# Designing a nanobody against a fluke CS domain

The target is a CS domain-containing protein from the Echinostomatoidea, a group of flukes. Its site is mostly beta strand, with a hydrophobic patch beside a stretch of basic side chains and a few flanking loops.

Target sequence: MAQSKEATVPNYGILEPSSDTVILNLSIRGVKPAPKLTFFKNSSEAANGDILIDFKEKEFRFEFIGRNELANKRYRLRLCDLPGDLNTGRCKYKVIKDSVLIVLKKKDSSRAWLSDISSLDPVDDD

Starting nanobody: QVQLQESGGGLVQPGGSLRLSCAASGLTSSILDMGWFRQAPGKEREFVAMIILIGDDTDYADSVKGRFTISRDNGKNTVYLQMDSLKPEDTAVYYCAAALELPDYRDDPGEYDSWGQGTQVTVSS

The predicted pose of the binder on its target:
């Protein structure tokens, strides 16, 4: 079956809390974190959707495919040409109520990324 | 550096209430998570509650759910722990903690970068 083009780009904010970290706060209304799989680990998965994320050296891709009460929701975000290389093994995401936080870790933390990332336009190439 | 100062501990009867405060100072803009841990005599330090400062998402140990509420003041770098329906087993030194990265394991003290010196809470008749 051909992939749908009805996915929309989520609204997001950008924070740079430290020299090696950028956080994108994606607004995904209605999303809920999944129950914890174990007592010691916080869940990064959504209870009511599936998240696909791929971190590459100078880009990442995100997709949310809603389930249950969010079955009619699909979001995509792809940012290319990031200002520097990602430390991909340290990048992650976290689901909280109504949001997905994408944590980007820089290989080189000597340069702030906030203004550069704020000026990037999401890329629509599925 | 981040410095944390707790206040609000004391002696209270079972069923009573206390409100703990934790004031953060220093490099506070880098804090992503703040939480409360406690340590009773002869026991290990255990997780009580946390708040992710982005979006004010909260989490609690099962033993305190429905009785304790973590919150923060948007106009200050202060986090609160409202403790209601206190029980003798809540007696402990309560520690405020701050993390500069989002913890993967909420109940692992090693994931927190800064700690207060602790405030005693004693629940006794």
């Amino acid at each position: 079956m051909a992939q749908s083009k009805e996915a929309t780009v989520p609204n997001y904010g950008i924070l740079e809390p430290s020299s090696d970290t950028v956080i994108l706060n994606l607004s995904i209304r209605g999303v809920k974190p999944a129950p914890k799989l174990t007592f010691f680990k916080n869940s990064s998965e959504a209870a009511n959707g599936d998240i696909l994320i791929d971190f590459k050296e100078k880009e990442f891709r995100f997709e949310f495919i809603g389930r249950n009460e969010l079955a009619n929701k699909r979001y995509r975000l792809r940012l290319c040409d990031l200002p520097g290389d990602l430390n991909t093994g340290r990048c992650k995401y976290k689901v909280i109520k109504d949001s997905v936080l994408i944590v980007l870790k820089k290989k080189d933390s000597s340069r702030a990324w906030l203004s550069d990332i704020s000026s990037l336009d999401p890329v629509d190439d599925d | 550096q981040v410095q944390l100062q707790e206040s609000g501990g004391g002696l209270v009867q079972p069923g009573g209430s206390l409100r703990l405060s934790c004031a953060a100072s220093g490099l506070t803009s880098s804090i992503l998570d703040m939480g409360w841990f406690r340590q009773a005599p002869g026991k290990e330090r255990e997780f009580v509650a946390m708040i992710i400062l982005i979006g004010d998402d909260t989490d609690y140990a099962d033993s305190v759910k429905g009785r304790f509420t973590i919150s923060r003041d948007n106009g200050k770098n202060t986090v609160y722990l409202q403790m209601d329906s206190l029980k003798p087993e809540d007696t402990a030194v309560y520690y405020c903690a701050a993390a500069l990265e989002l913890p993967d394991y909420r109940d692992d003290p090693g994931e927190y970068d800064s700690w207060g010196q602790g405030t005693q809470v004693t629940v006794s008749s």

Residues are numbered sequentially along each chain, not by an antibody scheme. Every structure and binding outcome here is a computer prediction, not a measurement.

At the start, the nanobody's CDR1 lies against the target's Pro17, and CDR2 covers target Leu15, Ile23, Ile96 and Leu101. CDR3 runs past target Arg90, Lys92 and Lys94. Each candidate adds mutations to the best design so far and is compared with it.

1. The first candidate changes nanobody Glu101 to Asp and Leu102 to Tyr. Glu101 forms salt bridges with target Arg90 and Lys105, while Leu102 rests against target Lys94 and hydrogen-bonds through its backbone to Lys92. The pair is predicted to destabilize the complex greatly, and no reliable pose emerges. Asp may be too short for the bridges, or Tyr too bulky for its space.

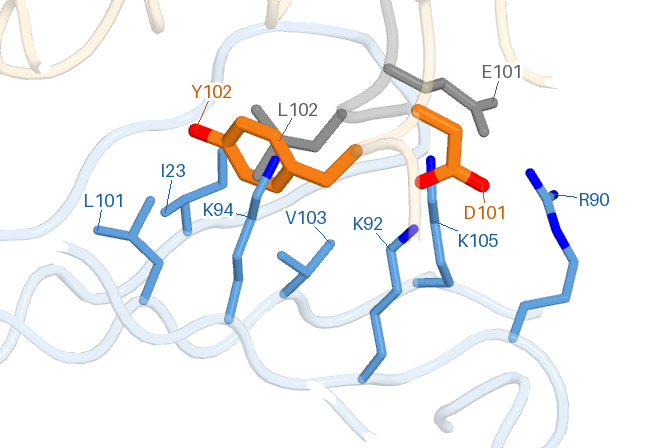
Glu101 to Asp and Leu102 to Tyr near target Arg90, Lys92, Lys94 and Lys105, with old side chains gray, new ones orange and target residues blue. In every panel, a dashed line is a polar contact in that particular model; the text goes by what most predictions agree on, which may be fewer bonds.

2. Next, nanobody Pro103 becomes Val and Gly110 becomes Ser. Pro103 only grazes target Asn42 and Lys94, and Gly110 has no lasting contact. This candidate is predicted to stabilize the complex and is carried forward. Val103 makes a backbone hydrogen bond to target Lys94, while Ser110 stays off the interface. Proline lacks a backbone NH, so replacing it plausibly helps CDR3 pair with the target's strand, though the two mutations are not separated.

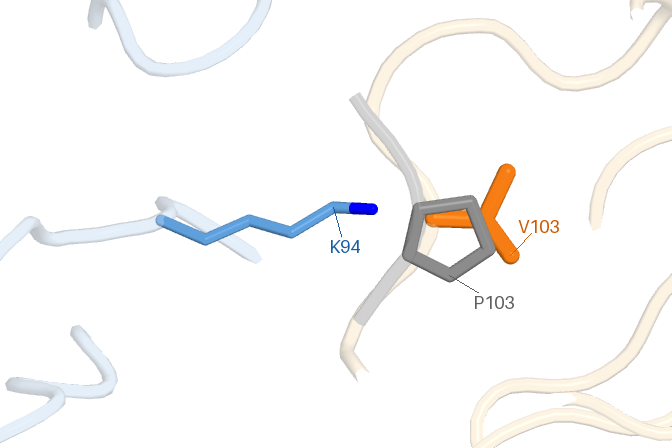
Pro103 to Val beside target Lys94.

3. This candidate combines nanobody Glu101 to Ala, Leu102 to Tyr and Tyr105 to His. Glu101 holds its salt bridges, Leu102 touches target Lys94 and Leu101, and Tyr105 lies against target Phe40 and Lys41. Strong destabilization is predicted, with no dependable pose. Ala cannot form salt bridges and Tyr102 may again be crowded, but neither can be singled out.

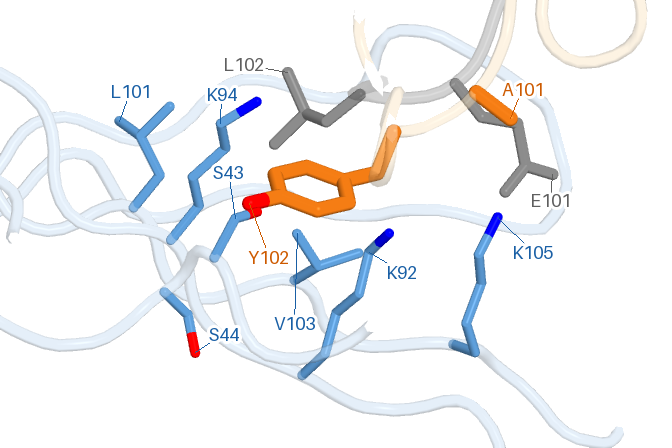
Leu102 to Tyr and Glu101 to Ala, overlaid on the earlier pose near target Lys92, Lys94, Leu101 and Lys105.

4. Nanobody Asp57, which touches target Ile96, becomes Tyr, and Leu102, against target Lys94 and Leu101, becomes Ile. Together they are predicted to destabilize the complex. Tyr57 reaches target Ile96 and Lys97, and Ile102 meets target Ile23 and Lys94. Elsewhere, nanobody Ser30 loses a hydrogen bond to target Pro17, and nanobody Ile54 leaves target Leu101. Those losses may outweigh the gains.

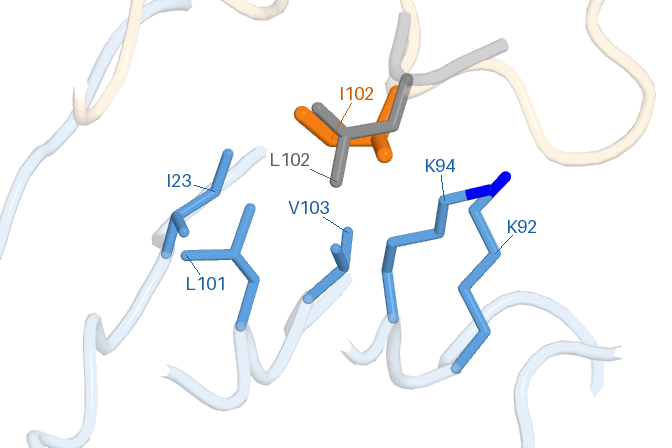
Leu102 to Ile among target Ile23, Lys92, Lys94, Leu101 and Val103.

5. Here the nanobody mutations are Asp57 to Thr, Leu102 to Gln and Asp107 to Gln. The first two positions touch target Ile96 and the Lys94–Leu101 surface respectively, while Asp107 has no stable partner. The complex is predicted to be heavily destabilized, and its pose is uncertain. A polar Gln102 beside hydrophobic side chains is one possible cause.

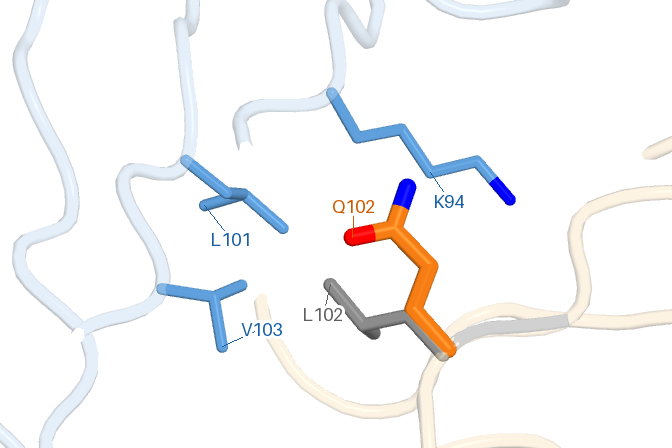
Leu102 to Gln, overlaid on the earlier pose near target Lys94, Leu101 and Val103.

6. In the nanobody's CDR2, Ile54 becomes Val, Gly55 becomes Leu and Asp57 becomes Tyr. Ile54 covers target Leu15, Ile23 and Leu101, Gly55 brushes target Ile96, and Asp57 rests on it. The trio is predicted to stabilize the complex and becomes the best design so far. The pose shifts, with Val54 meeting target Leu15 and Pro17, and Leu55 meeting Leu15 and Leu101. Tyr57 covers target Ile96 and hydrogen-bonds to the Lys97 backbone. Although CDR1 gives up some contact, the loop as a whole probably buries the hydrophobic patch better.

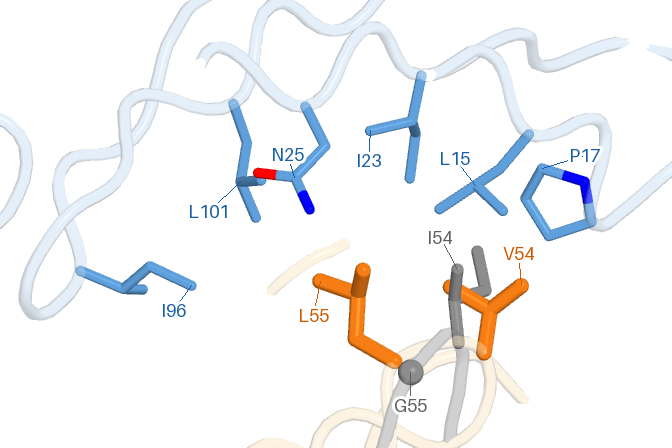
Ile54 to Val and Gly55 to Leu near target Leu15, Pro17, Ile23 and Leu101, with the old nanobody overlaid on the new pose.

7. Nanobody Val103 becomes Gln, Arg106 becomes Leu and Asp107 becomes Gln. Val103 has its backbone bond to target Lys94, Arg106 sits near the like-charged target Lys36, and Asp107 skims that lysine. These mutations are predicted to destabilize the complex sharply. The backbone bond survives and Leu106 finds target Lys94, but nanobody Asp104 and Tyr105 lose packing against target Lys92 and Asn42 respectively. A change in CDR3's shape may cost more than removing the repulsion gains.

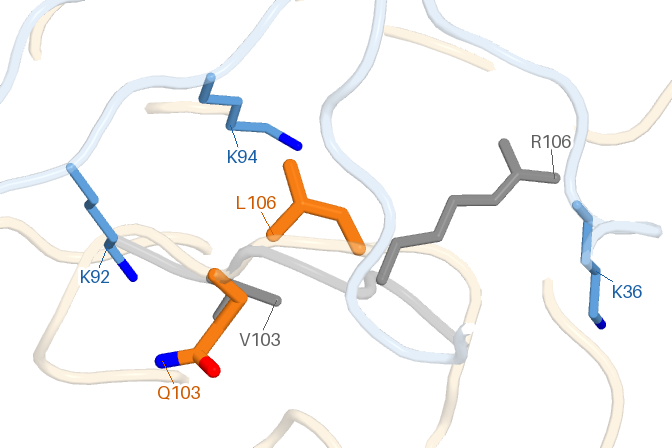
Val103 to Gln and Arg106 to Leu near target Lys36, Lys92 and Lys94.

8. This candidate takes nanobody Leu32 to Asn, Glu101 to Ser and Val103 to Phe. The old residues supply contact with target Pro17, the salt bridges to Arg90 and Lys105, and the backbone bond to Lys94. The prediction is a much less stable complex. Phe103 keeps that bond, but Asn32 and Ser101 find no steady partners, and nanobody Asp104 loses its salt bridge to target Lys92. Giving up both hydrophobic contact and charge pairing is the likely cost.

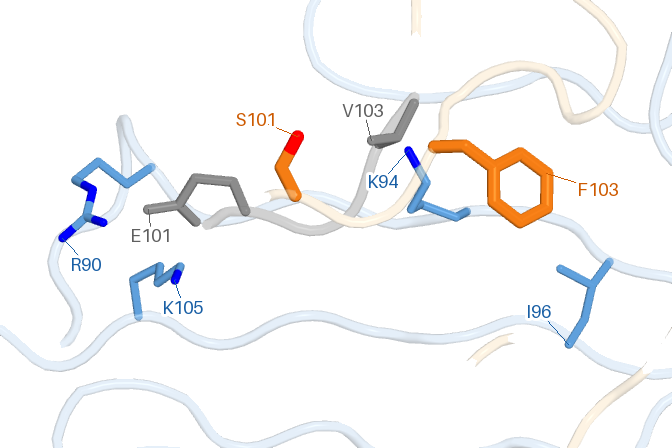
Val103 to Phe and Glu101 to Ser near target Arg90, Lys94, Ile96 and Lys105.

9. Nanobody Tyr57 becomes Gly and Tyr105 becomes Ser. Tyr57 engages target Ile96 and Lys97, and Tyr105 lies along target Lys41, Asn42 and Ser43. This is predicted to destabilize the complex severely. Gly57 loses its hold, and Ser105 only brushes target Lys36. Less surface is presumably buried, but this candidate cannot say which ring matters.

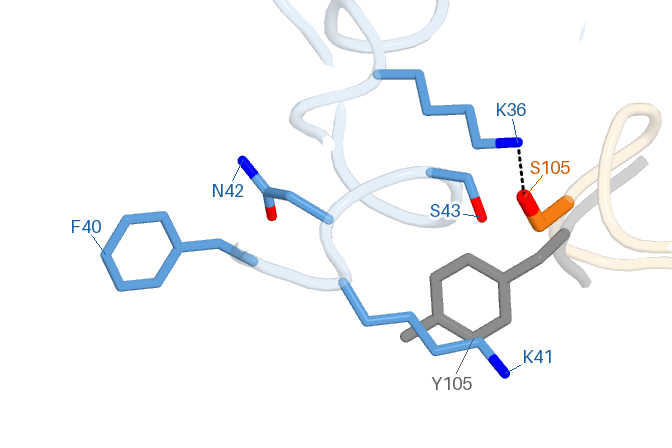
Tyr105 to Ser beside target Lys36, Lys41, Asn42 and Ser43.

10. The sole mutation is nanobody Leu102 to Ile, where Leu touches target Lys94 and Leu101. It is predicted to stabilize the complex and is kept. Ile102 retains the backbone bond to target Lys92 and now nestles against target Ile23 and Val103. Its branched shape appears to suit that hydrophobic spot. Candidate 4 also carries Ile102 and Tyr57, so the benefit seems to depend on the remodelled residues 54 and 55.

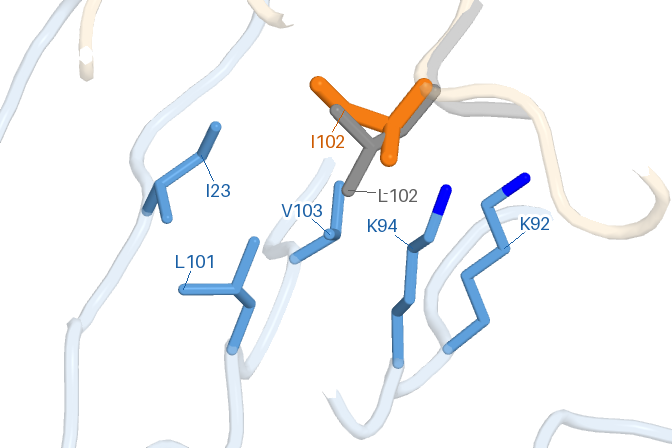
Leu102 to Ile beside target Ile23, Lys94, Leu101 and Val103.

11. Nanobody Ser29, at the fringe of target Pro17 and Ser18, becomes Asn, and the salt-bridging Glu101 becomes Tyr. The candidate is predicted to destabilize the complex. Asn29 stays just as peripheral, while Tyr101 merely grazes target Lys92. The lost bridges to target Arg90 and Lys105 are the likeliest explanation.

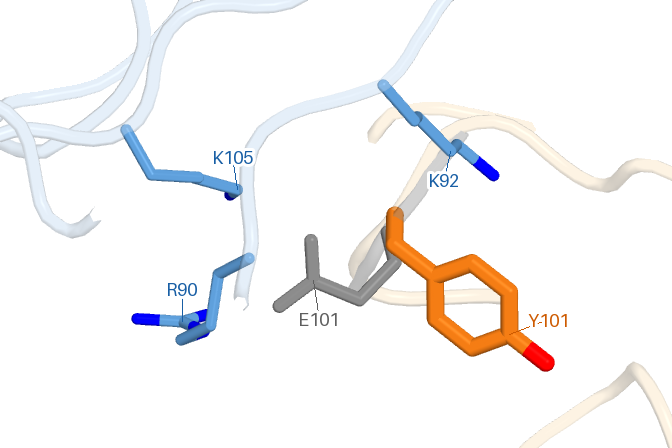
Glu101 to Tyr near target Arg90, Lys92 and Lys105.

12. Now nanobody Ser29 becomes Asp, Met50 becomes Trp and Leu100 becomes Phe. They make only glancing contact, respectively with target Pro17 and Ser18, Lys94, and Lys105. Predicted stability is essentially unchanged, so the mutations are not kept. Trp50 settles against target Lys94, Asp29 remains marginal and Phe100 has no steady contact. A few contacts appear elsewhere without a net gain, which the structure does not readily explain.

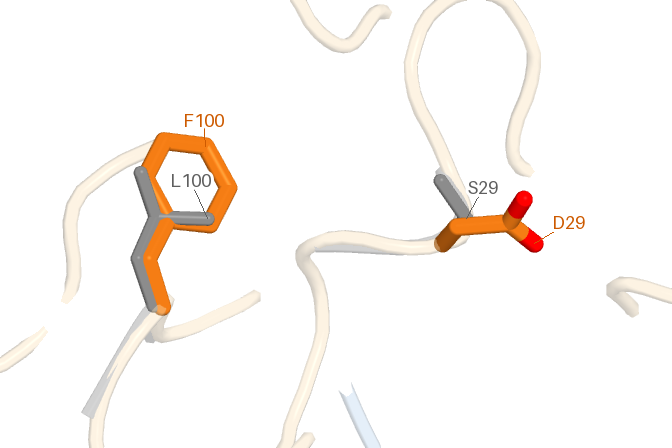
Ser29 to Asp and Leu100 to Phe, with no target residue close enough to be drawn.

13. Nanobody Tyr105, lying against target Lys36, Lys41 and Asn42, becomes Ser on its own. This is predicted to leave the complex about as stable as before, and Tyr stays. Ser105 makes no lasting contact, so the ring seems to contribute little. That points to Tyr57 to Gly as the costly mutation in candidate 9, although the backgrounds differ at position 102.

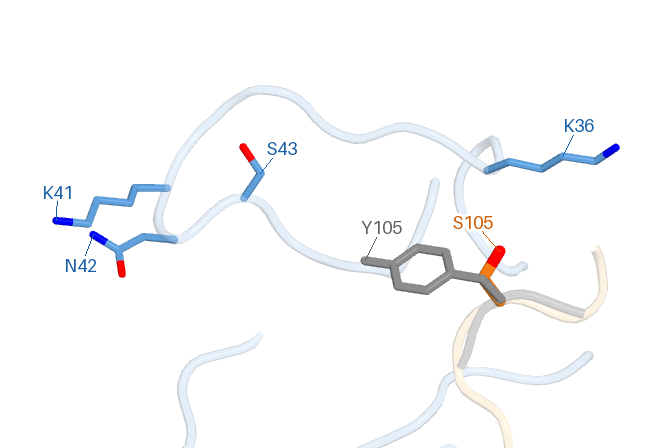
Tyr105 to Ser near target Lys36, Lys41, Asn42 and Ser43.

14. Nanobody Leu32, resting on target Pro17, becomes Val, and Ile52, just within reach of target Lys94 and Leu101, becomes Phe. A large destabilization is predicted. Val32 hardly reaches the proline, Phe52 presses against target Leu101, and nanobody Leu55 loses contact with target Asn25. Val may be too short, or the new ring may displace CDR2.

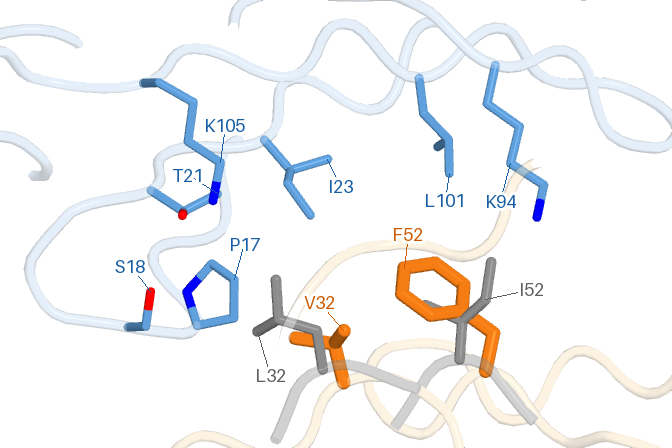
Leu32 to Val and Ile52 to Phe near target Pro17, Ile23, Lys94 and Leu101.

15. Nanobody Leu32 becomes Tyr and Tyr57 becomes Phe, at positions touching target Pro17 and Ile96 respectively. The pair is predicted to destabilize the complex greatly. Both contacts persist, and Tyr32 adds hydrogen bonds to target Ser18 and Thr21, but nanobody Ile102 loses touch with target Val103. The contacts do not fully account for so large a drop, though the bulkier Tyr32 may push CDR3 out of place.

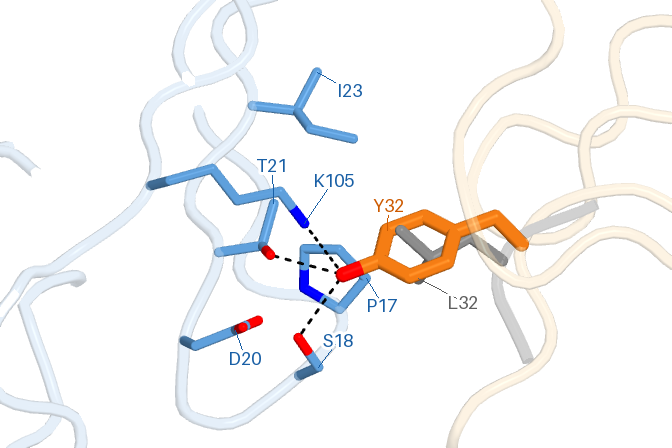
Leu32 to Tyr near target Pro17, Ser18, Thr21 and Ile23.

The best design overall is candidate 10, which carries Ile54 to Val, Gly55 to Leu, Asp57 to Tyr, Leu102 to Ile, Pro103 to Val and Gly110 to Ser. It is predicted to form a far more stable complex than the starting nanobody, with a confidently modelled interface.

Final nanobody: QVQLQESGGGLVQPGGSLRLSCAASGLTSSILDMGWFRQAPGKEREFVAMIILVLDYTDYADSVKGRFTISRDNGKNTVYLQMDSLKPEDTAVYYCAAALEIVDYRDDPSEYDSWGQGTQVTVSS

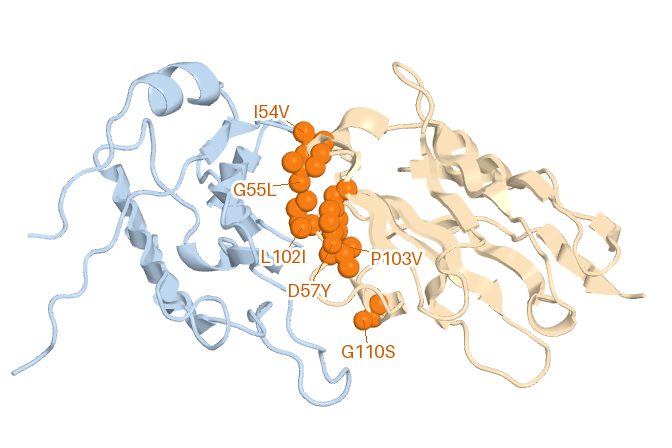
The final complex, with the target pale blue, the nanobody pale orange and side chains that differ from the start as orange spheres.

So what does this target want? On its hydrophobic patch, the predictions favor medium-sized aliphatic side chains: nanobody Leu32 and Val54 at target Pro17, Leu55 over target Leu15 and Leu101, and Ile102 against target Ile23 and Val103. Nanobody Tyr57 adds aromatic cover for target Ile96.

Along the basic stretch, they favor acids, with nanobody Glu101 bridging target Arg90 and Lys105, Asp104 pairing with target Lys92, and Asp108 with target Lys41. The nanobody backbone at 102 and 103 hydrogen-bonds to target Lys92 and Lys94, which argues against proline there. The ring of nanobody Tyr105 appears optional.

The predictions disfavor replacing the nanobody's Glu101 or Leu32, putting Tyr or Gln at 102, and stripping position 57 to Gly. Each of these appears only alongside other mutations, so its individual cost remains an inference.